User: What surface of the target does this binder cover? The target is an Rrf2 family protein from Lactobacillales, possibly a single domain of it, and the binder is a 63-residue minibinder.

Target sequence: MGNDFIVIIHCLTYLSVHHDRRFSSQQLAHNACSNPVIVRKVMSLASSKGYVDVVNGVNGGYKIQVDPKDISLGDLFILVGEDKRLKKQYQSSLDEVCLVANNICSVFSDLQEEQIQNQVKFYQKQSILDIVKRLQKKSEK

Starting binder: NHNGGGPPTPEDQAIIDELDRLYVAAAKIFKKLFKKAGKEDKRKVTRAAQAVFDSLYDMEESL

Folding the sequences together gives this model.
Amino acid sequence: MGNDFIVIIHCLTYLSVHHDRRFSSQQLAHNACSNPVIVRKVMSLASSKGYVDVVNGVNGGYKIQVDPKDISLGDLFILVGEDKRLKKQYQSSLDEVCLVANNICSVFSDLQEEQIQNQVKFYQKQSILDIVKRLQKKSEK
Amino acid sequence: NHNGGGPPTPEDQAIIDELDRLYVAAAKIFKKLFKKAGKEDKRKVTRAAQAVFDSLYDMEESL
Repeated sequence: MGNDFIVIIHCLTYLSVHHDRRFSSQQLAHNACSNPVIVRKVMSLASSKGYVDVVNGVNGGYKIQVDPKDISLGDLFILVGEDKRLKKQYQSSLDEVCLVANNICSVFSDLQEEQIQNQVKFYQKQSILDIVKRLQKKSEK
Repeated sequence: NHNGGGPPTPEDQAIIDELDRLYVAAAKIFKKLFKKAGKEDKRKVTRAAQAVFDSLYDMEESL
């Protein structure tokens, strides 16, 4: 899982748990063990999809504005470009081993693309609400 | 944080504050564009938003 994908899930989960409150990028970064620059990027993407409301200023920040069941992890995977990140990573590995294009390097490229699509399918079955529920179960022990 | 080695200078902080305003303004514009976009164009709006916010991130990271 890439950093942007982890951070957007963490922030949206935190906002969903605290659905009546607004949090700054600094407050979200503290809770996500990240930095405010990354948080501003991923929360701006979330705002562009309508998942969060954003207000400027000293008392500004981010607030959830949709039901967490309606936030698909598969949609977040695409939103932060995790599919593009994985495609670049896999292509860089192939370029180190496969200096000349041939049929077996094409087969490896096909397998890597299939792996990315399987991850999309896996995450599409899960929502931010499912993550909230998993956290509640771990807290009940 | 970045490899800046300390808190931003007052000049850099002023730029960061303007970048914050730009993040919010752009997010509001893309939200309107996403709502207006037909089903087939929603992916295009998302890709445009990714490109814009990645660029703003790179600029802030460079400070």

Reply: It covers a mostly helical, lysine-rich surface, running from target Val37 to Asn56 and taking in Ile78, Leu79 and Lys84. Two binder helices lie against it. Binder Asp20 and Glu60 form salt bridges with target Arg40, and binder Asp54 with target Lys41, while binder Phe53 and Tyr57 cover nonpolar side chains. Every structure and change in binding described here is a computed prediction, not an experimental observation.

User: What happens in the first trial, with Arg21 to Phe and Lys31 to Arg?

Reply: The pair outperforms the start in silico and becomes the best design so far. On the first helix, Phe21 rests against target Asn56, which arginine only grazes. Arg31 keeps the lysine's contacts with target Ser48 and Gly50 and adds Lys49. Fuller packing may explain the gain, but neither mutation can be credited alone.

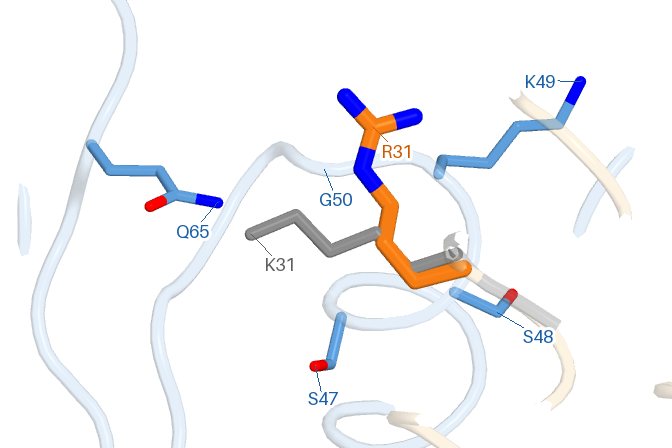
Lys31 to Arg near target Ser48, Lys49 and Gly50, with the old side chain gray, the new one orange and target residues blue. These views use one predicted model apiece and draw its polar contacts as dashes; only those that persist from model to model count as bonds in the text.

User: What about Thr46 to Gln with Glu60 to Tyr?

Reply: Computed binding goes down sharply, so both are dropped. On the second helix, Thr46 lightly touches target Lys49 and Leu79, while Glu60 meets target Val37 and pairs with Arg40. The variant cannot be placed reliably, so its contacts are unknown. Tyrosine cannot form that salt bridge, a plausible cost, though the glutamine may also contribute.

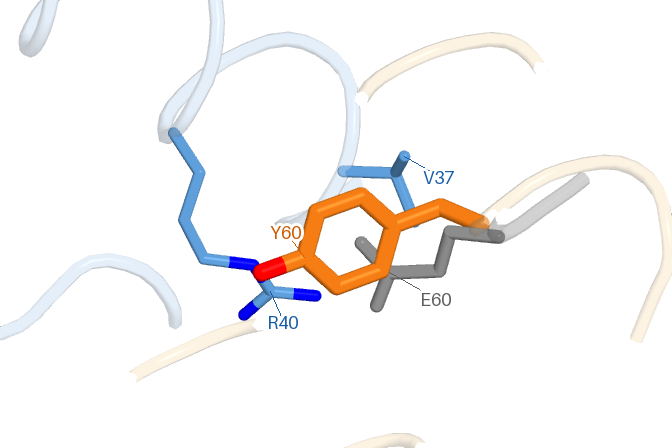
Glu60 to Tyr beside target Val37 and Arg40, with the variant overlaid on the earlier pose.

User: How does Phe21 to Met fare?

Reply: It ranks about level with the best design so far, and Phe21 stays. Methionine only brushes target Asn56, where the ring packs more fully, which suggests that this packing contributes little.

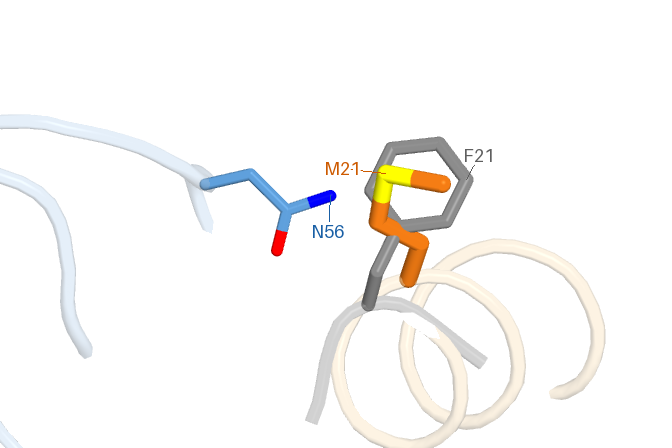
Phe21 to Met beside target Asn56.

User: And Arg31 to Pro?

Reply: This mutation is predicted to weaken binding, so Arg31 remains. Arginine lies against target Ser48, Lys49 and Gly50, whereas the proline variant has no dependable placement. Proline lacks both arginine's reach and the backbone hydrogen that a helix needs, so either lost contact or a distorted helix could be responsible.

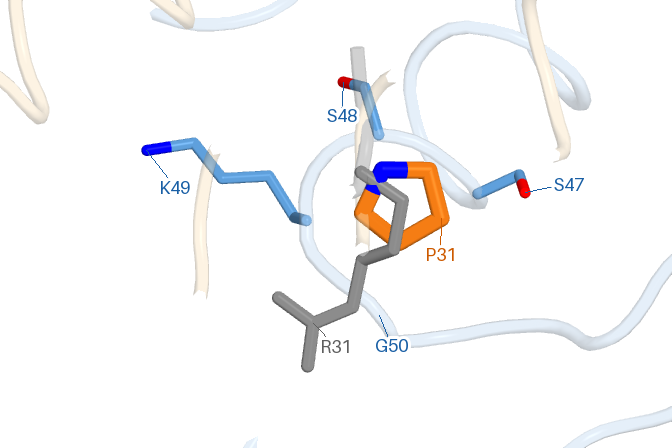
Arg31 to Pro near target Ser47, Ser48, Lys49 and Gly50.

User: What does Tyr23 to Phe do?

Reply: It ranks higher and is carried forward. Tyrosine on the first helix sits against target Arg40, and phenylalanine contacts both Arg40 and Lys41. Without the hydroxyl, the ring may settle more easily on the nonpolar stems of these charged side chains.

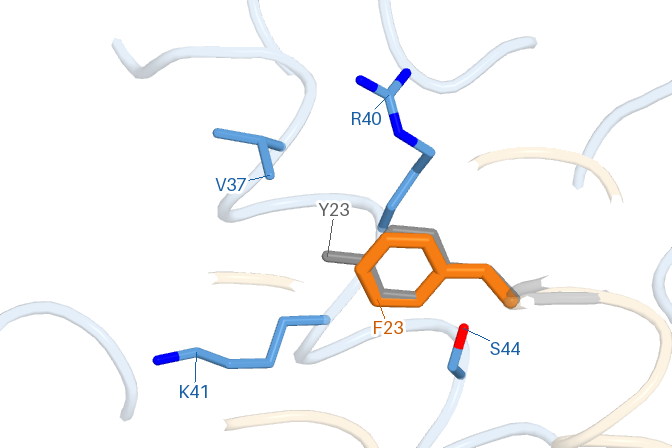
Tyr23 to Phe among target Val37, Arg40, Lys41 and Ser44.

User: What comes of Pro7 to Glu?

Reply: Computed binding hardly moves, and Pro7 is retained. Neither residue makes a lasting target contact from this binder loop, which probably explains the indifference.

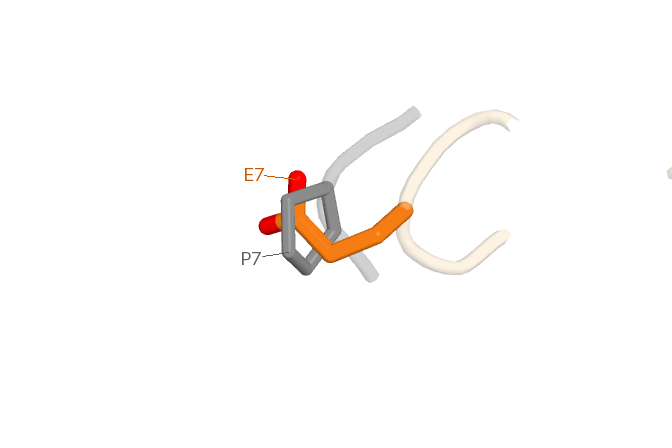
Pro7 to Glu, with no target residue near enough to draw.

User: How about Arg47 to Gly?

Reply: The ranking is essentially unchanged, so Arg47 stays. Both residues only skim target Lys84 from the second helix. Removing a positive charge near a lysine might help, but glycine also tends to loosen helices, so the effects may cancel or both be small.

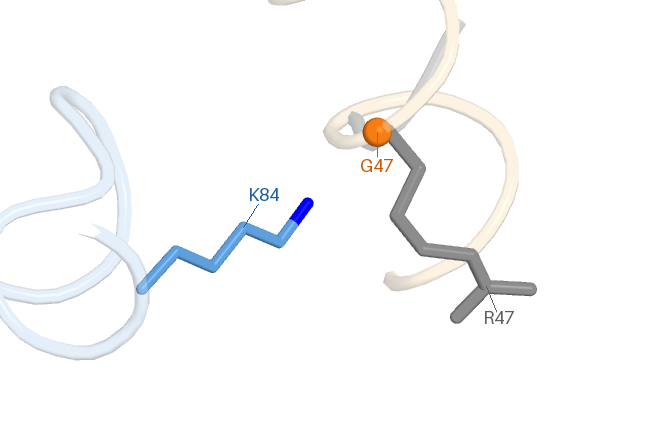
Arg47 to Gly beside target Lys84.

User: And Lys42 to Asp?

Reply: Computed binding goes up greatly, making this the best design so far. Lys42, on the second helix, has no persistent target contact, whereas aspartate forms a salt bridge with target Lys49. Binder Phe34 also gains contact with target Ser48, and binder Arg43 with target Ile78. Reversing the charge probably draws this end of the binder toward the positive surface.

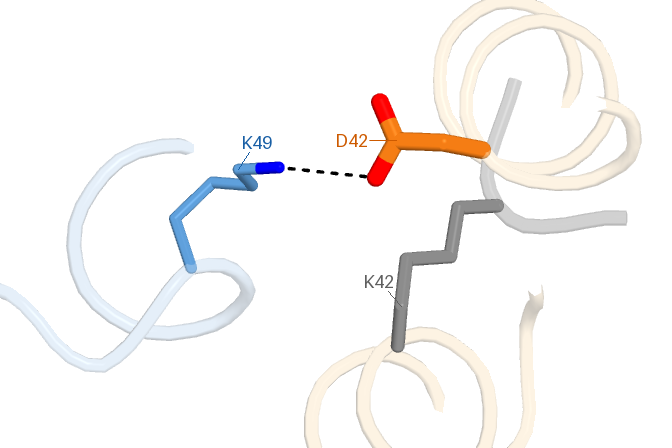
Lys42 to Asp beside target Lys49.

User: What is the result of Glu11 to Leu?

Reply: It underperforms badly in silico and is discarded. Glu11, on the first helix, does not steadily touch the target, and the variant's position is uncertain, so the contacts do not explain the drop.

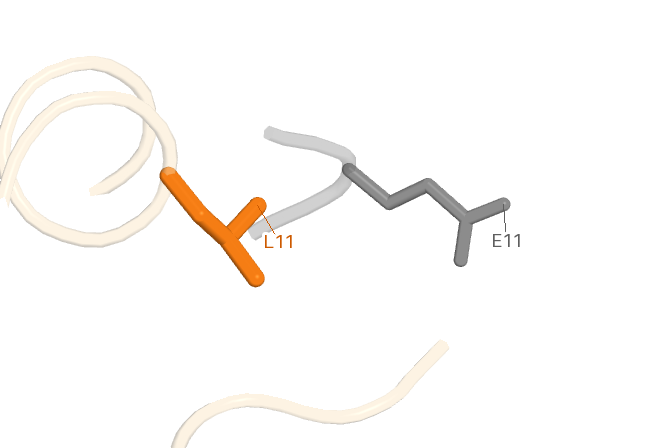
Glu11 to Leu overlaid on the earlier pose, with no target residue close enough to show.

User: What happens with Asp42 to Tyr?

Reply: The variant ranks lower, and Asp42 is kept. The salt bridge with target Lys49 becomes a hydrogen bond. Binder Arg43 loses target Ile78, binder Glu61 loses target Val37, and binder Asp54 comes near the like-charged target Asp4. Lys49 seems to prefer a negative partner to a neutral one, although those other shifts may add to the cost.

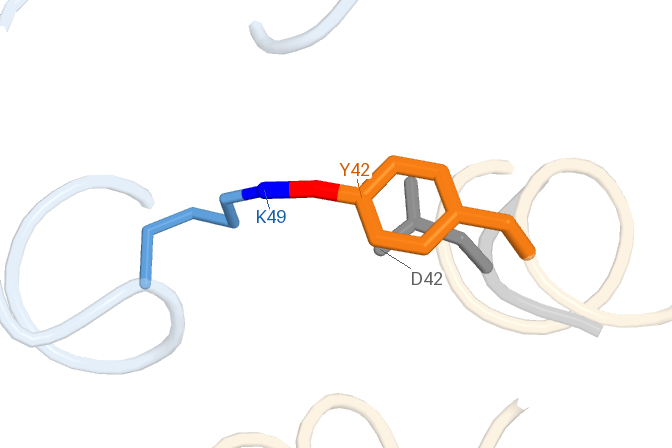
Asp42 to Tyr beside target Lys49.

User: How does Tyr57 to Glu compare?

Reply: Predicted binding is about the same, so Tyr57 remains. From the second helix, the ring covers target Val37, Ile38 and Lys41. Glutamate gives up Ile38 but adds a salt bridge with Lys41, while binder Arg43 slips off target Ile78. The charge pairing may offset the lost packing.

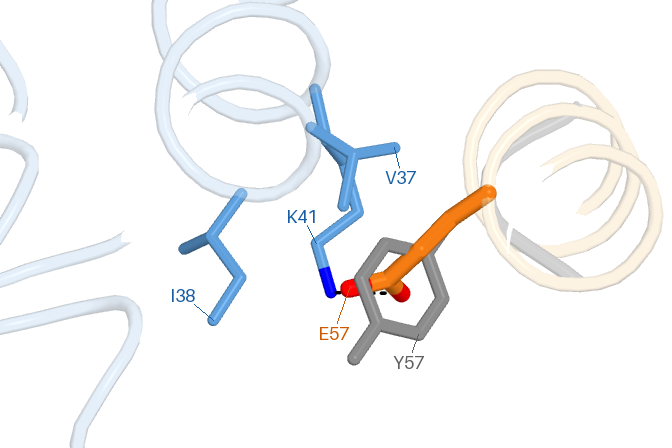
Tyr57 to Glu near target Val37, Ile38 and Lys41.

User: What about Phe30 to Gln together with Asp54 to Glu?

Reply: Together they are predicted to weaken binding severely, and neither is adopted. Beforehand, Phe30 on the first helix just grazes target Ser48, and binder Asp54 on the second pairs with target Lys41. No trustworthy arrangement emerges for the variant, and this trial alone cannot separate the mutations.

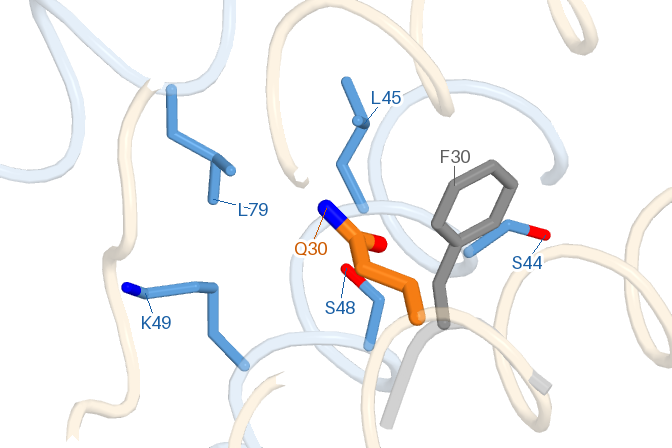
Phe30 to Gln overlaid on the earlier pose, near target Ser44, Leu45, Ser48, Lys49 and Leu79.

User: And Val24 to Ile with Tyr57 to Glu?

Reply: This pair roughly ties with the best design so far and is set aside. Val24, on the first helix, touches target Val54 and Asn56, while isoleucine keeps only Val54. Glu57 again trades target Ile38 for a salt bridge with Lys41. Target Val37 gains binder Phe23 and loses binder Glu61. These exchanges appear to balance.

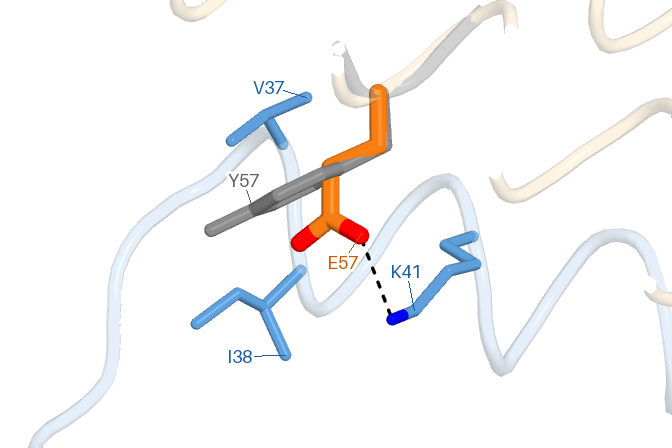
Tyr57 to Glu in the double variant, beside target Val37, Ile38 and Lys41.

User: What does Leu33 to Glu do?

Reply: It ranks far lower, so Leu33 stays. The leucine has no stable target contact and the variant cannot be positioned with confidence, so the interface offers no explanation. Leu33 may help hold the first helix against the second, a role that suits a charged residue poorly.

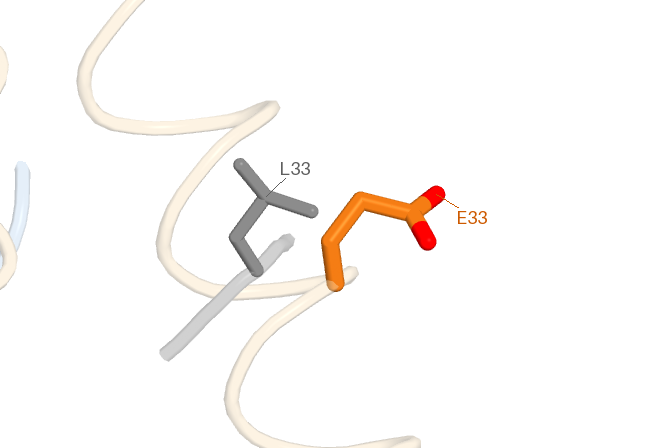
Leu33 to Glu overlaid on the earlier pose, with no target residue within drawing range.

User: How does Val24 to Ile fare alone?

Reply: Computed binding holds steady, and Val24 is retained. Both side chains reach target Val54 and Asn56, though binder Glu61 loses target Val37. The site seems to have room for an extra methyl group without rewarding it.

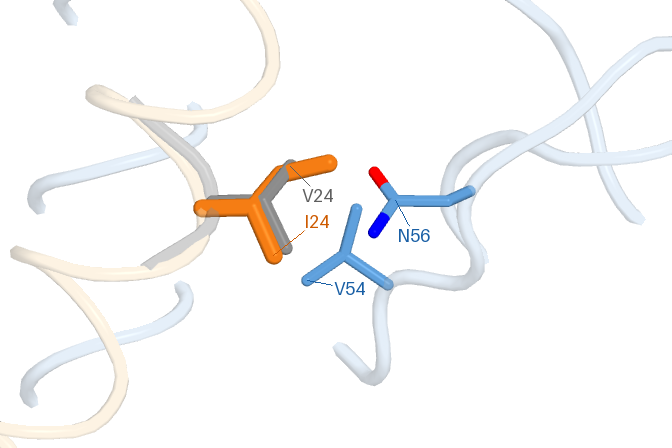
Val24 to Ile beside target Val54 and Asn56.

User: What about Phe30 to Tyr?

Reply: It performs about equally in silico, and Phe30 stays. Either ring makes only glancing contact with target Ser48, and binder Glu61 again loses target Val37. The added hydroxyl is tolerated, and any role for the ring may lie mainly within the binder.

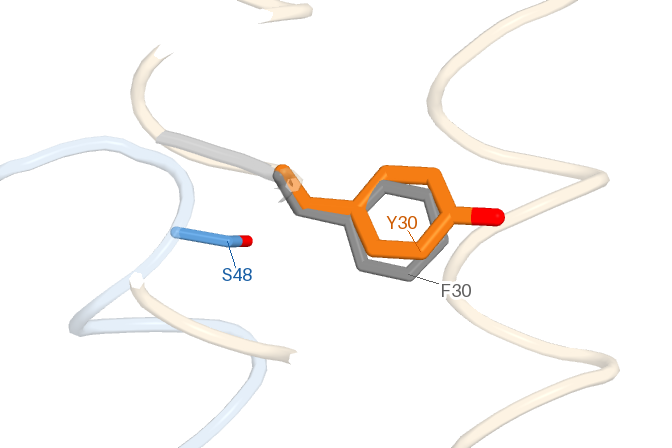
Phe30 to Tyr beside target Ser48.

User: And Asp54 to Glu by itself?

Reply: The ranking barely shifts, so binder Asp54 remains. Glutamate preserves the salt bridge with target Lys41 but approaches the negative target Asp4, and binder Arg43 loses target Ile78. This points to Phe30 to Gln as the likely cause of the earlier pair's large drop, although an effect of the combination remains possible.

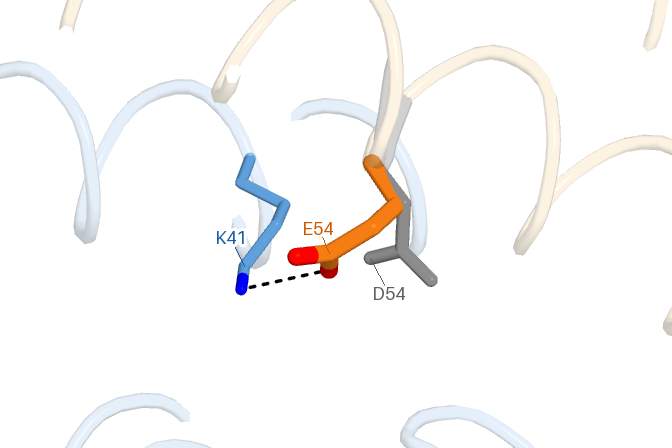
Asp54 to Glu beside target Lys41.

User: Which design is best overall?

Reply: It is the one carrying Arg21 to Phe, Tyr23 to Phe, Lys31 to Arg and Lys42 to Asp. It ranks far higher than the start, and its interface is predicted with confidence.

Final binder: NHNGGGPPTPEDQAIIDELDFLFVAAAKIFRKLFKKAGKEDDRKVTRAAQAVFDSLYDMEESL

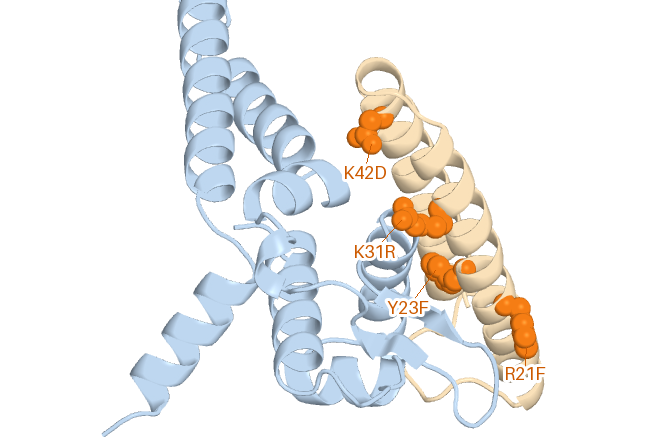
The whole final complex, with the target pale blue, the binder pale orange and side chains that differ from the start as orange spheres.

User: What does this target want from a binder?

Reply: The predictions favor acidic side chains facing the target's positive ones. The clearest case is binder Asp42 opposite target Lys49, where lysine and tyrosine both rank lower. Binder Asp20 and Glu60 pair with target Arg40, and either aspartate or glutamate at binder position 54 serves target Lys41.

They also favor nonpolar packing beside those charges, especially binder Phe23 against target Arg40 and Lys41. Binder Phe21 and Arg31 help as a pair, though methionine does as well at 21. Binder position 24 accepts valine or isoleucine, and 57 accepts tyrosine or glutamate. The modelled interface also rests on binder Phe53 against target Ser44 and Leu45, and on hydrogen bonds from binder Gln50 to the backbone of target Ile78 and Leu79, although no trial tests these.

Within the binder, the predictions argue against proline at 31, Gln46 combined with Tyr60, and probably glutamine in place of the ring at 30. They also strongly disfavor leucine at 11 and glutamate at 33, so a position without steady target contact is not necessarily free to change.